The target is a bacterial ChsH2 rubredoxin-like zinc ribbon domain-containing protein.

Target sequence: MEEREERLSQERIMEIRYRWSAGPYLGRFLAELRDKGKFYVVRCPGCERFLLPPRIVCSTCYTRIPEYPDGWIALSGRGILLDWQRVIYPQMDPETGEVRDEPFLHGTFRLDHDLLFVHYLGPADLDEGRLQEGMKVEMVMKPQEQREGKVTDIHYFRIVED

Starting binder sequence: QRPFTAEEIERFERRARAAAYYAAMQSLSADEEDPDLEIEVLVTVRMHFDHRTRRASHRIEVAVRRRRR

Folding the sequences together gives this model.
Amino acid sequence: MEEREERLSQERIMEIRYRWSAGPYLGRFLAELRDKGKFYVVRCPGCERFLLPPRIVCSTCYTRIPEYPDGWIALSGRGILLDWQRVIYPQMDPETGEVRDEPFLHGTFRLDHDLLFVHYLGPADLDEGRLQEGMKVEMVMKPQEQREGKVTDIHYFRIVED
Amino acid sequence: QRPFTAEEIERFERRARAAAYYAAMQSLSADEEDPDLEIEVLVTVRMHFDHRTRRASHRIEVAVRRRRR
């Protein structure tokens, strides 16, 4: 029948594999972020959903997305904190077995157009204990001379205090 | 016996997908326009339900591999 221990909690594990190829739209997205500090998405002309990052083909309706600048829209860089977790990222490189031992605090954010985005929370001395769902956040870009054309050119998202 | 609702599973999957996109973007740079480069991301979502508080939670772990096809 029931065990006392089974009633305390339950755990379920879901494993999902994703694959994609690097493409010119992601390259342009990263270049605009690096060179101009512009955080772009695209609006699909077929189904009107927003795609982050920009992709050459809409994952929903398979419409080909027009090239920059058609339908490319800069996000405000502001959003709402939905969730956070402390992670070692990547947890383990499957080819080398190396594990980064530096913990990072990641947030899940709701940005313009109800888009989800995961990125570092910061600065490094951020008090995790004071985080609450619904807090306003904004992106902080690395200084331009430190940008590498990577998504981490957004240094982190910070809590916006009023 | 209330493990996870369909809404909770959908929410966890959306967050897993967002985490996968982040991990893949972090592995690439603006100068990499190689159609033969493939990014594979394995996302593990550990979902936990606490029967005492009746709250569901999750933890996401991500592994990334870059490969030339």

All structures and binding outcomes here are computed predictions, not laboratory measurements.

The first mutant carries A20E, at a binder helix position that rests against target Y18. Predicted binding is greatly diminished relative to the starting design. The glutamate still meets target Y18 and adds a hydrogen bond to target W20, but crowding a charge between aromatic rings probably costs more than that bond repays.

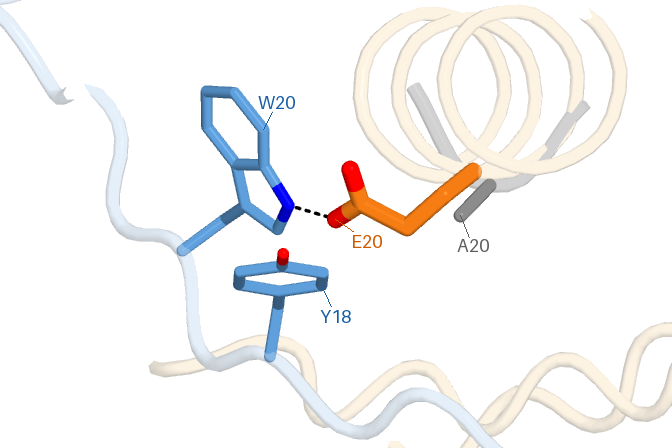
A20E beside target Y18 and W20, with the old side chain gray, the new one orange and target residues blue. Throughout, dashed lines are the polar contacts of just the one model drawn; the text goes by what most predictions agree on, which may be fewer bonds.

The next mutant combines F4M, L28S, E61D and R69Y. In the binder's loops, F4 touches target R12, L28 touches target A22 and L26, and R69 hydrogen-bonds to target S21; strand residue E61 has no lasting partner. These substitutions render the binder less sticky in the model. The listed contacts disappear except that with target L26, which may explain the decline, though no single substitution can be blamed.

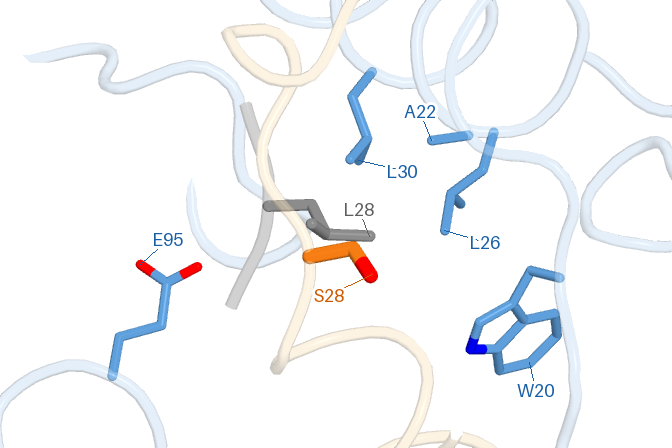
L28S with target W20, A22, L26, L30 and E95.

A19V enlarges a binder helix residue that only grazes target V118. With it in place, the binder is predicted to match the running best, still the starting design. Valine makes the same marginal contact, so its extra bulk apparently adds little.

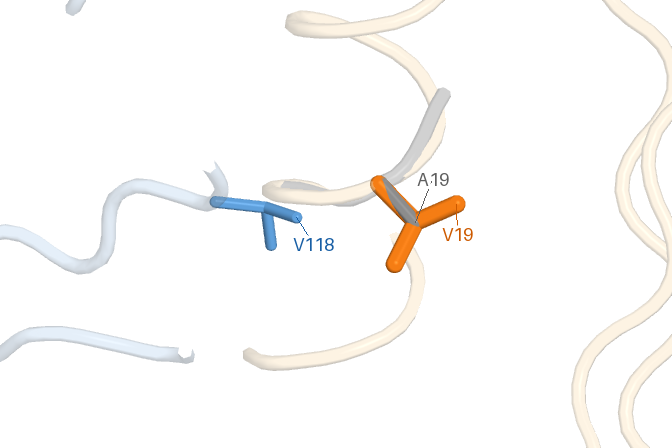
A19V near target V118.

H51N alters a binder loop residue that lies along target R7 through Q10, hydrogen-bonding to Q10 and the L8 backbone. The predicted outcome is essentially no change in affinity. Asparagine retains only a contact with target L8, suggesting that the histidine's wider network is dispensable.

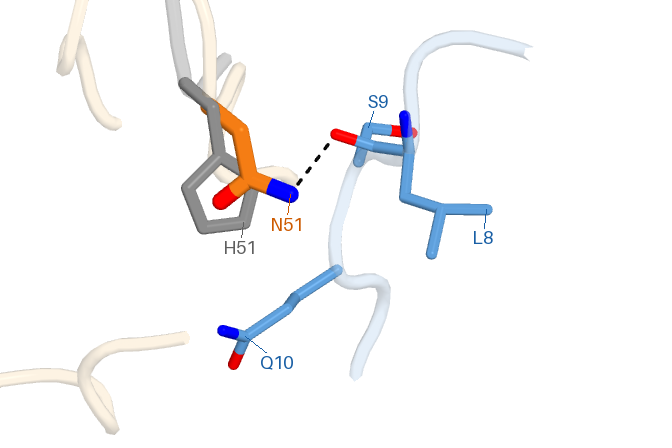
H51N with target L8, S9 and Q10.

E61D shortens a side chain in the binder's second strand that has no persistent target contact. The change is neutral for predicted binding. Aspartate likewise finds no partner, as seems reasonable for a position outside the interface.

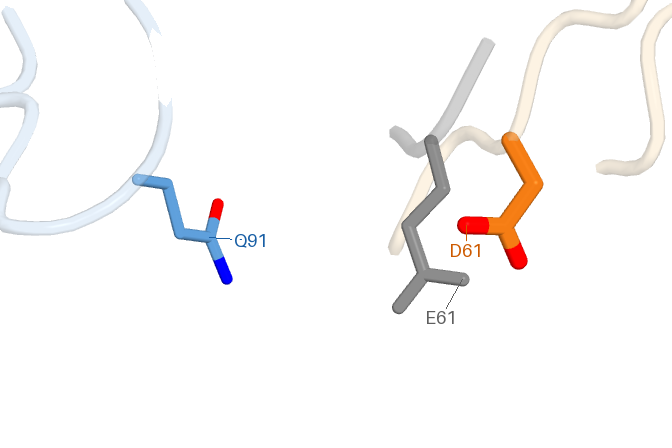
E61D near target Q91.

F49I, H58Q, R59Y and R69S are examined together. Binder F49, in the first strand, pairs its backbone with target Q10; H58 and R59, in the second, skim target Q85, with H58 also near target D83; binder R69 bonds to target S21. Predicted binding is largely unaffected. I49 keeps the pairing and leans on target Q10, Q58 hydrogen-bonds to target Q85, and Y59 meets target P90, while S69 loses its partner. Gains and losses may cancel.

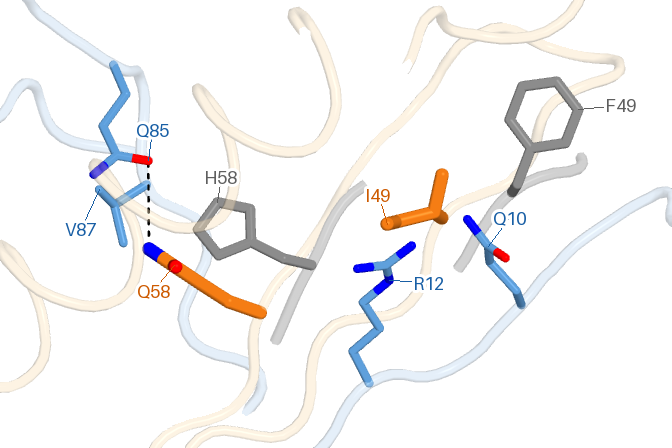
F49I and H58Q with target Q10, R12, Q85 and V87.

H51K again replaces the binder histidine lying along target R7 through Q10. It leaves the modelled binder about as sticky as before. Lysine preserves the backbone bond to target L8 and adds a hydrogen bond to the backbone of target R7. This position seems to accept different polar residues.

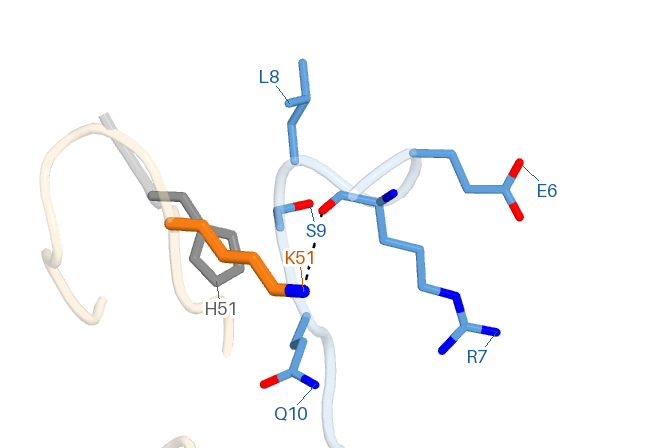
H51K alongside target E6 through Q10.

E61P puts proline at the second-strand position where binder E61 has no regular target partner. With it in place, the binder is predicted to underperform the running best. Proline makes no contact either. Since aspartate is tolerated, the likely cause is strand distortion: proline restricts the backbone and lacks an amide hydrogen.

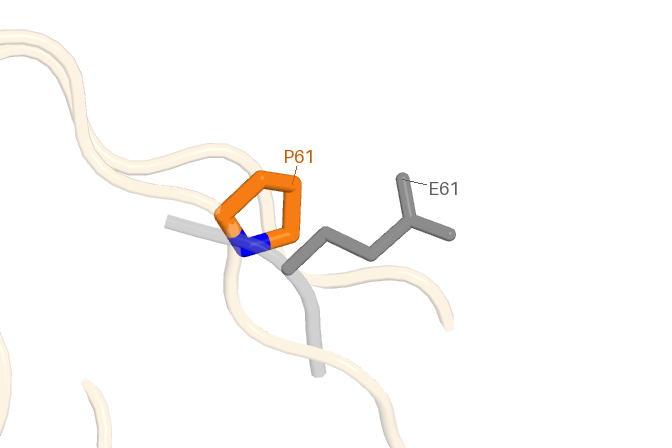
E61P, with no target residue close enough to draw.

E32I replaces a binder loop glutamate that brushes target A22. The predicted outcome is a loss of affinity. Isoleucine only grazes target G23, so the local contacts offer little explanation; an exposed hydrophobic group may suit this loop poorly.

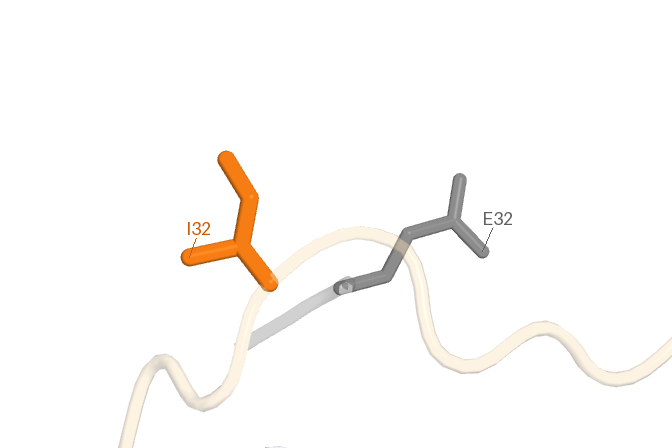
E32I, with no target residue in drawing range.

I60L changes a residue in the binder's second strand that scarcely reaches target Q85 and V87. The change helps predicted binding and is carried forward in the new running best. Leucine settles against target I88 and forms a backbone hydrogen bond to target Q85. Moving the side-chain branch farther from the backbone probably improves the fit.

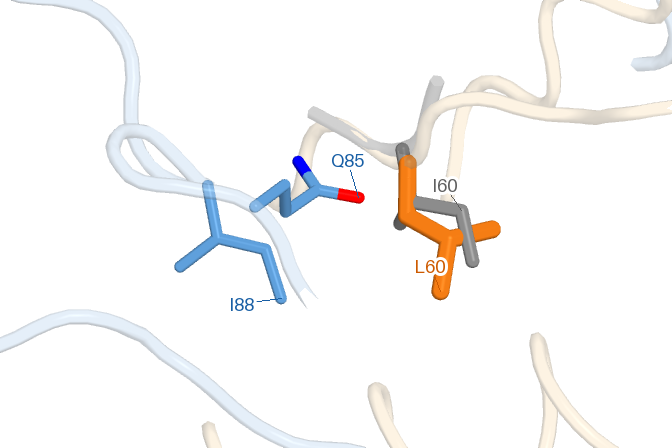
I60L with target Q85 and I88.

P3A, R17I, L37E and R65E are examined next. Binder loop residue P3 touches target Q10, helix residue R17 touches and bonds to target Y18, and strand residues L37 and R65 respectively pair with target A22 and skim target E95. Predicted binding is sharply diminished. A3 and E65 lack partners, I17 meets target M14 and I16 instead of Y18, and E37 keeps its backbone bond. Losing the tyrosine contact or charging position 37 could contribute, but the effects cannot be separated.

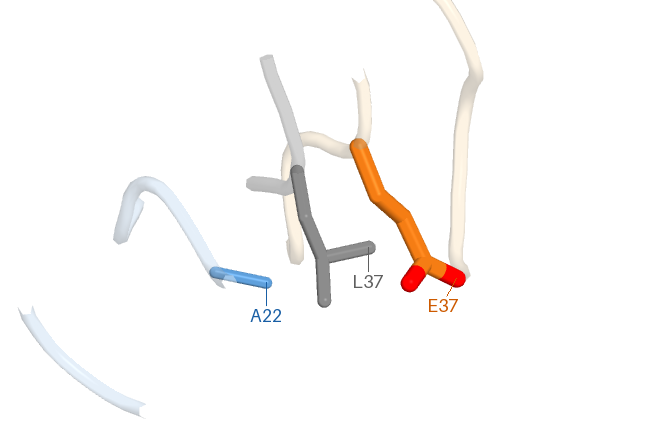
L37E beside target A22.

A19S adds a hydroxyl to the binder helix where alanine lightly contacts target I88 and V118. It renders the binder far less sticky in the prediction. Serine merely brushes target H106. Given the earlier tolerance of valine, this site may need a nonpolar side chain.

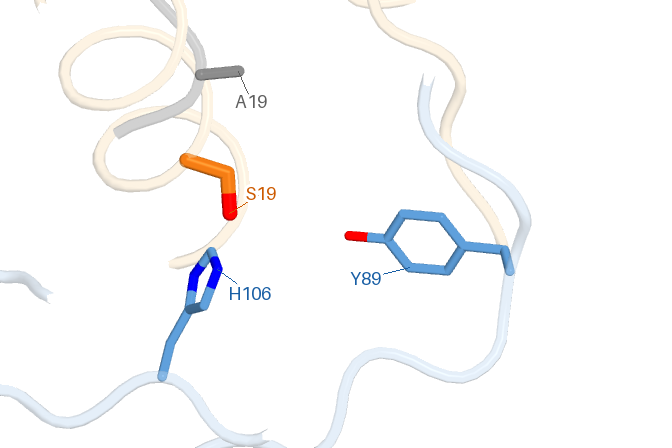
A19S with target Y89 and H106.

Another mutant joins F4Y, R14A, L42H and L60Y. Binder F4 touches target R12, and helix residue R14 forms a salt bridge with target D114 while resting on L116. In the binder's strands, L42 meets target R17 and L60 engages target Q85 and I88. This mutant is predicted to fall far below the running best. H42 gains a hydrogen bond to target E15, but Y4 and A14 disengage and Y60 only grazes target H106. Those combined losses probably outweigh the new bond.

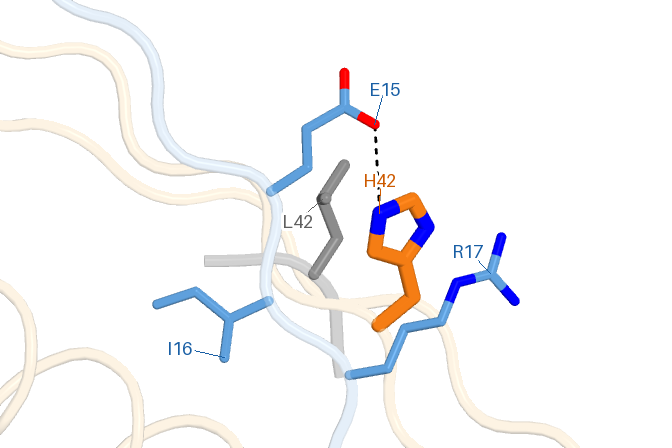
L42H with target E15, I16 and R17.

I9L, Y21F, M25L and L37I come together. In the binder helix, I9 skims target M14, Y21 touches target W20 and P53 and hydrogen-bonds to R55, and M25 sits among target L26, F29, P53, F117 and V151. Binder L37 pairs with target A22. The predicted outcome is a gain of affinity, and all four substitutions join the running best.

F21 now nestles among target W20, L26, F29, L52, P53 and F117, while L25 meets target F29, L30 and V151. I37 keeps its pairing and rests against target A22, and L9 has no lasting contact. Removing the hydroxyl plausibly lets the ring enter a hydrophobic pocket partly vacated by methionine, although no substitution is tested alone.

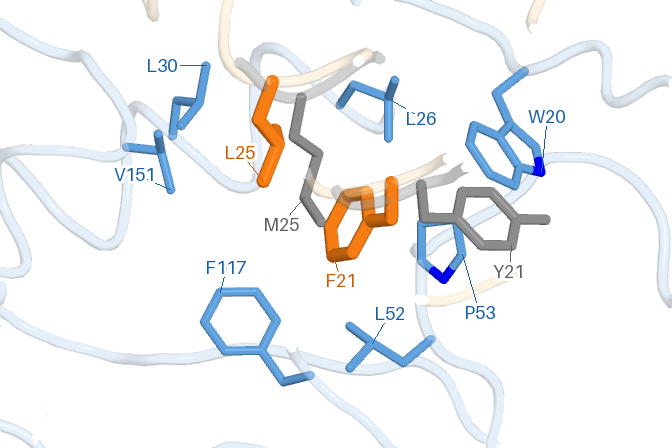
Y21F and M25L with target W20, L26, L30, L52, P53, F117 and V151.

The next mutant carries L28P, E40T, F49R and H51F. Binder L28 touches target L26, first-strand E40 forms salt bridges with target R17 and R19, and F49 and H51 pair with target Q10 and L8, respectively. The changes badly hurt predicted binding. The binder shifts position: R49 pairs with target L8, F51 hardly reaches it, T40 lacks the salt bridges, and P28 meets target W20 and L26. Altered strand alignment and lost charge pairing are plausible causes.

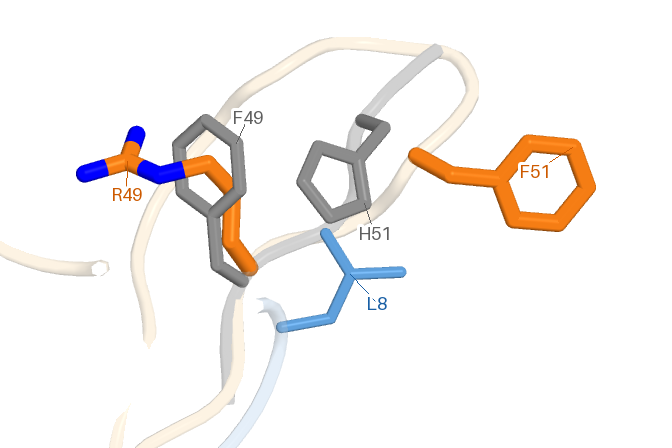
H51F and F49R near target L8.

F49L is examined alone, at the binder strand position that pairs with and leans on target Q10. Predicted binding is greatly diminished. Leucine keeps both interactions and reaches target R12, while binder F4 moves from target R12 to Q10. The contacts do not readily explain so large a loss, and isoleucine is tolerated in an earlier combination, so an aromatic ring may not be essential.

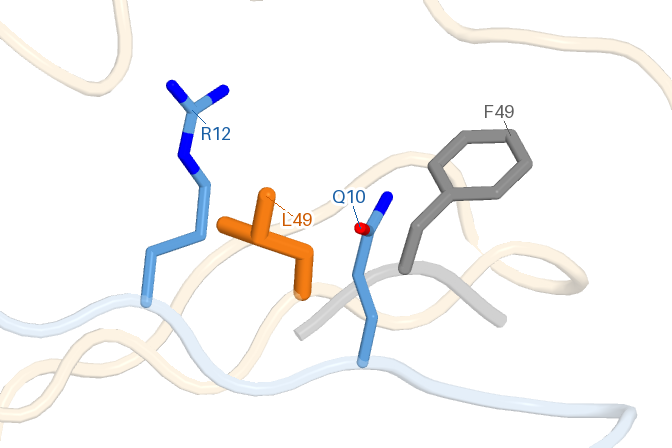
F49L with target Q10 and R12.

P35I replaces a binder loop proline that rests against target P24. It renders the modelled binder less sticky. Isoleucine gives up that contact and only skims target A22. Proline's rigidity probably helps shape the loop leading into the first strand.

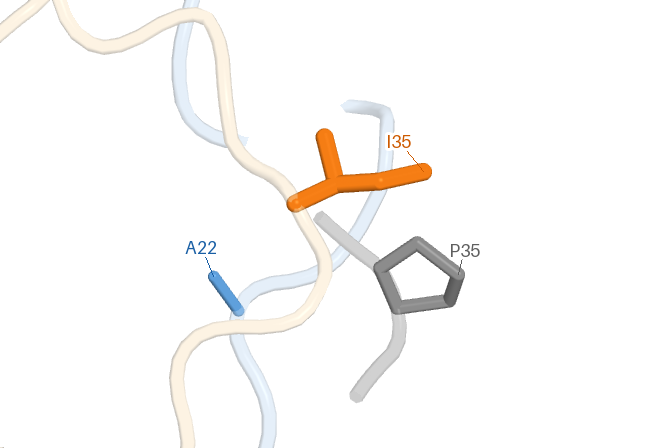
P35I near target A22.

The overall best design carries I9L, Y21F, M25L, L37I and I60L. It is predicted to bind far better than the start, with a confidently modelled interface.

Final binder sequence: QRPFTAEELERFERRARAAAFYAALQSLSADEEDPDIEIEVLVTVRMHFDHRTRRASHRLEVAVRRRRR

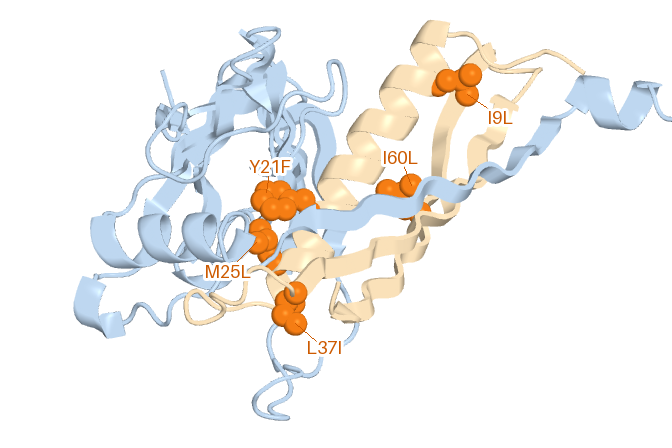
The final complex, with the target pale blue, the binder pale orange and side chains that differ from the start as orange spheres.

The predictions favor a binder whose residues 37 to 51 pair backbone to backbone with the target's extended stretch from A22 back to L8. Beside that strand, they favor a helix with small A20 against target Y18 and W20, and hydrophobic F21 and L25, introduced within a group, in the pocket around target F29. Leucine suits binder position 60, and proline position 35. Complementary charges surround this core: binder R14, R15, D31 and E40 face target D114, D83, R34 and the R17/R19 pair, respectively, though none is tested alone.

Binder position 51 accepts asparagine or lysine, and 61 accepts aspartate. The predictions disfavor glutamate at 20, serine at 19, leucine at 49, proline at 61 and isoleucine at loop positions 32 or 35. Overall, they favor close nonpolar fit and undisturbed strand pairing over simply adding hydrogen bonds.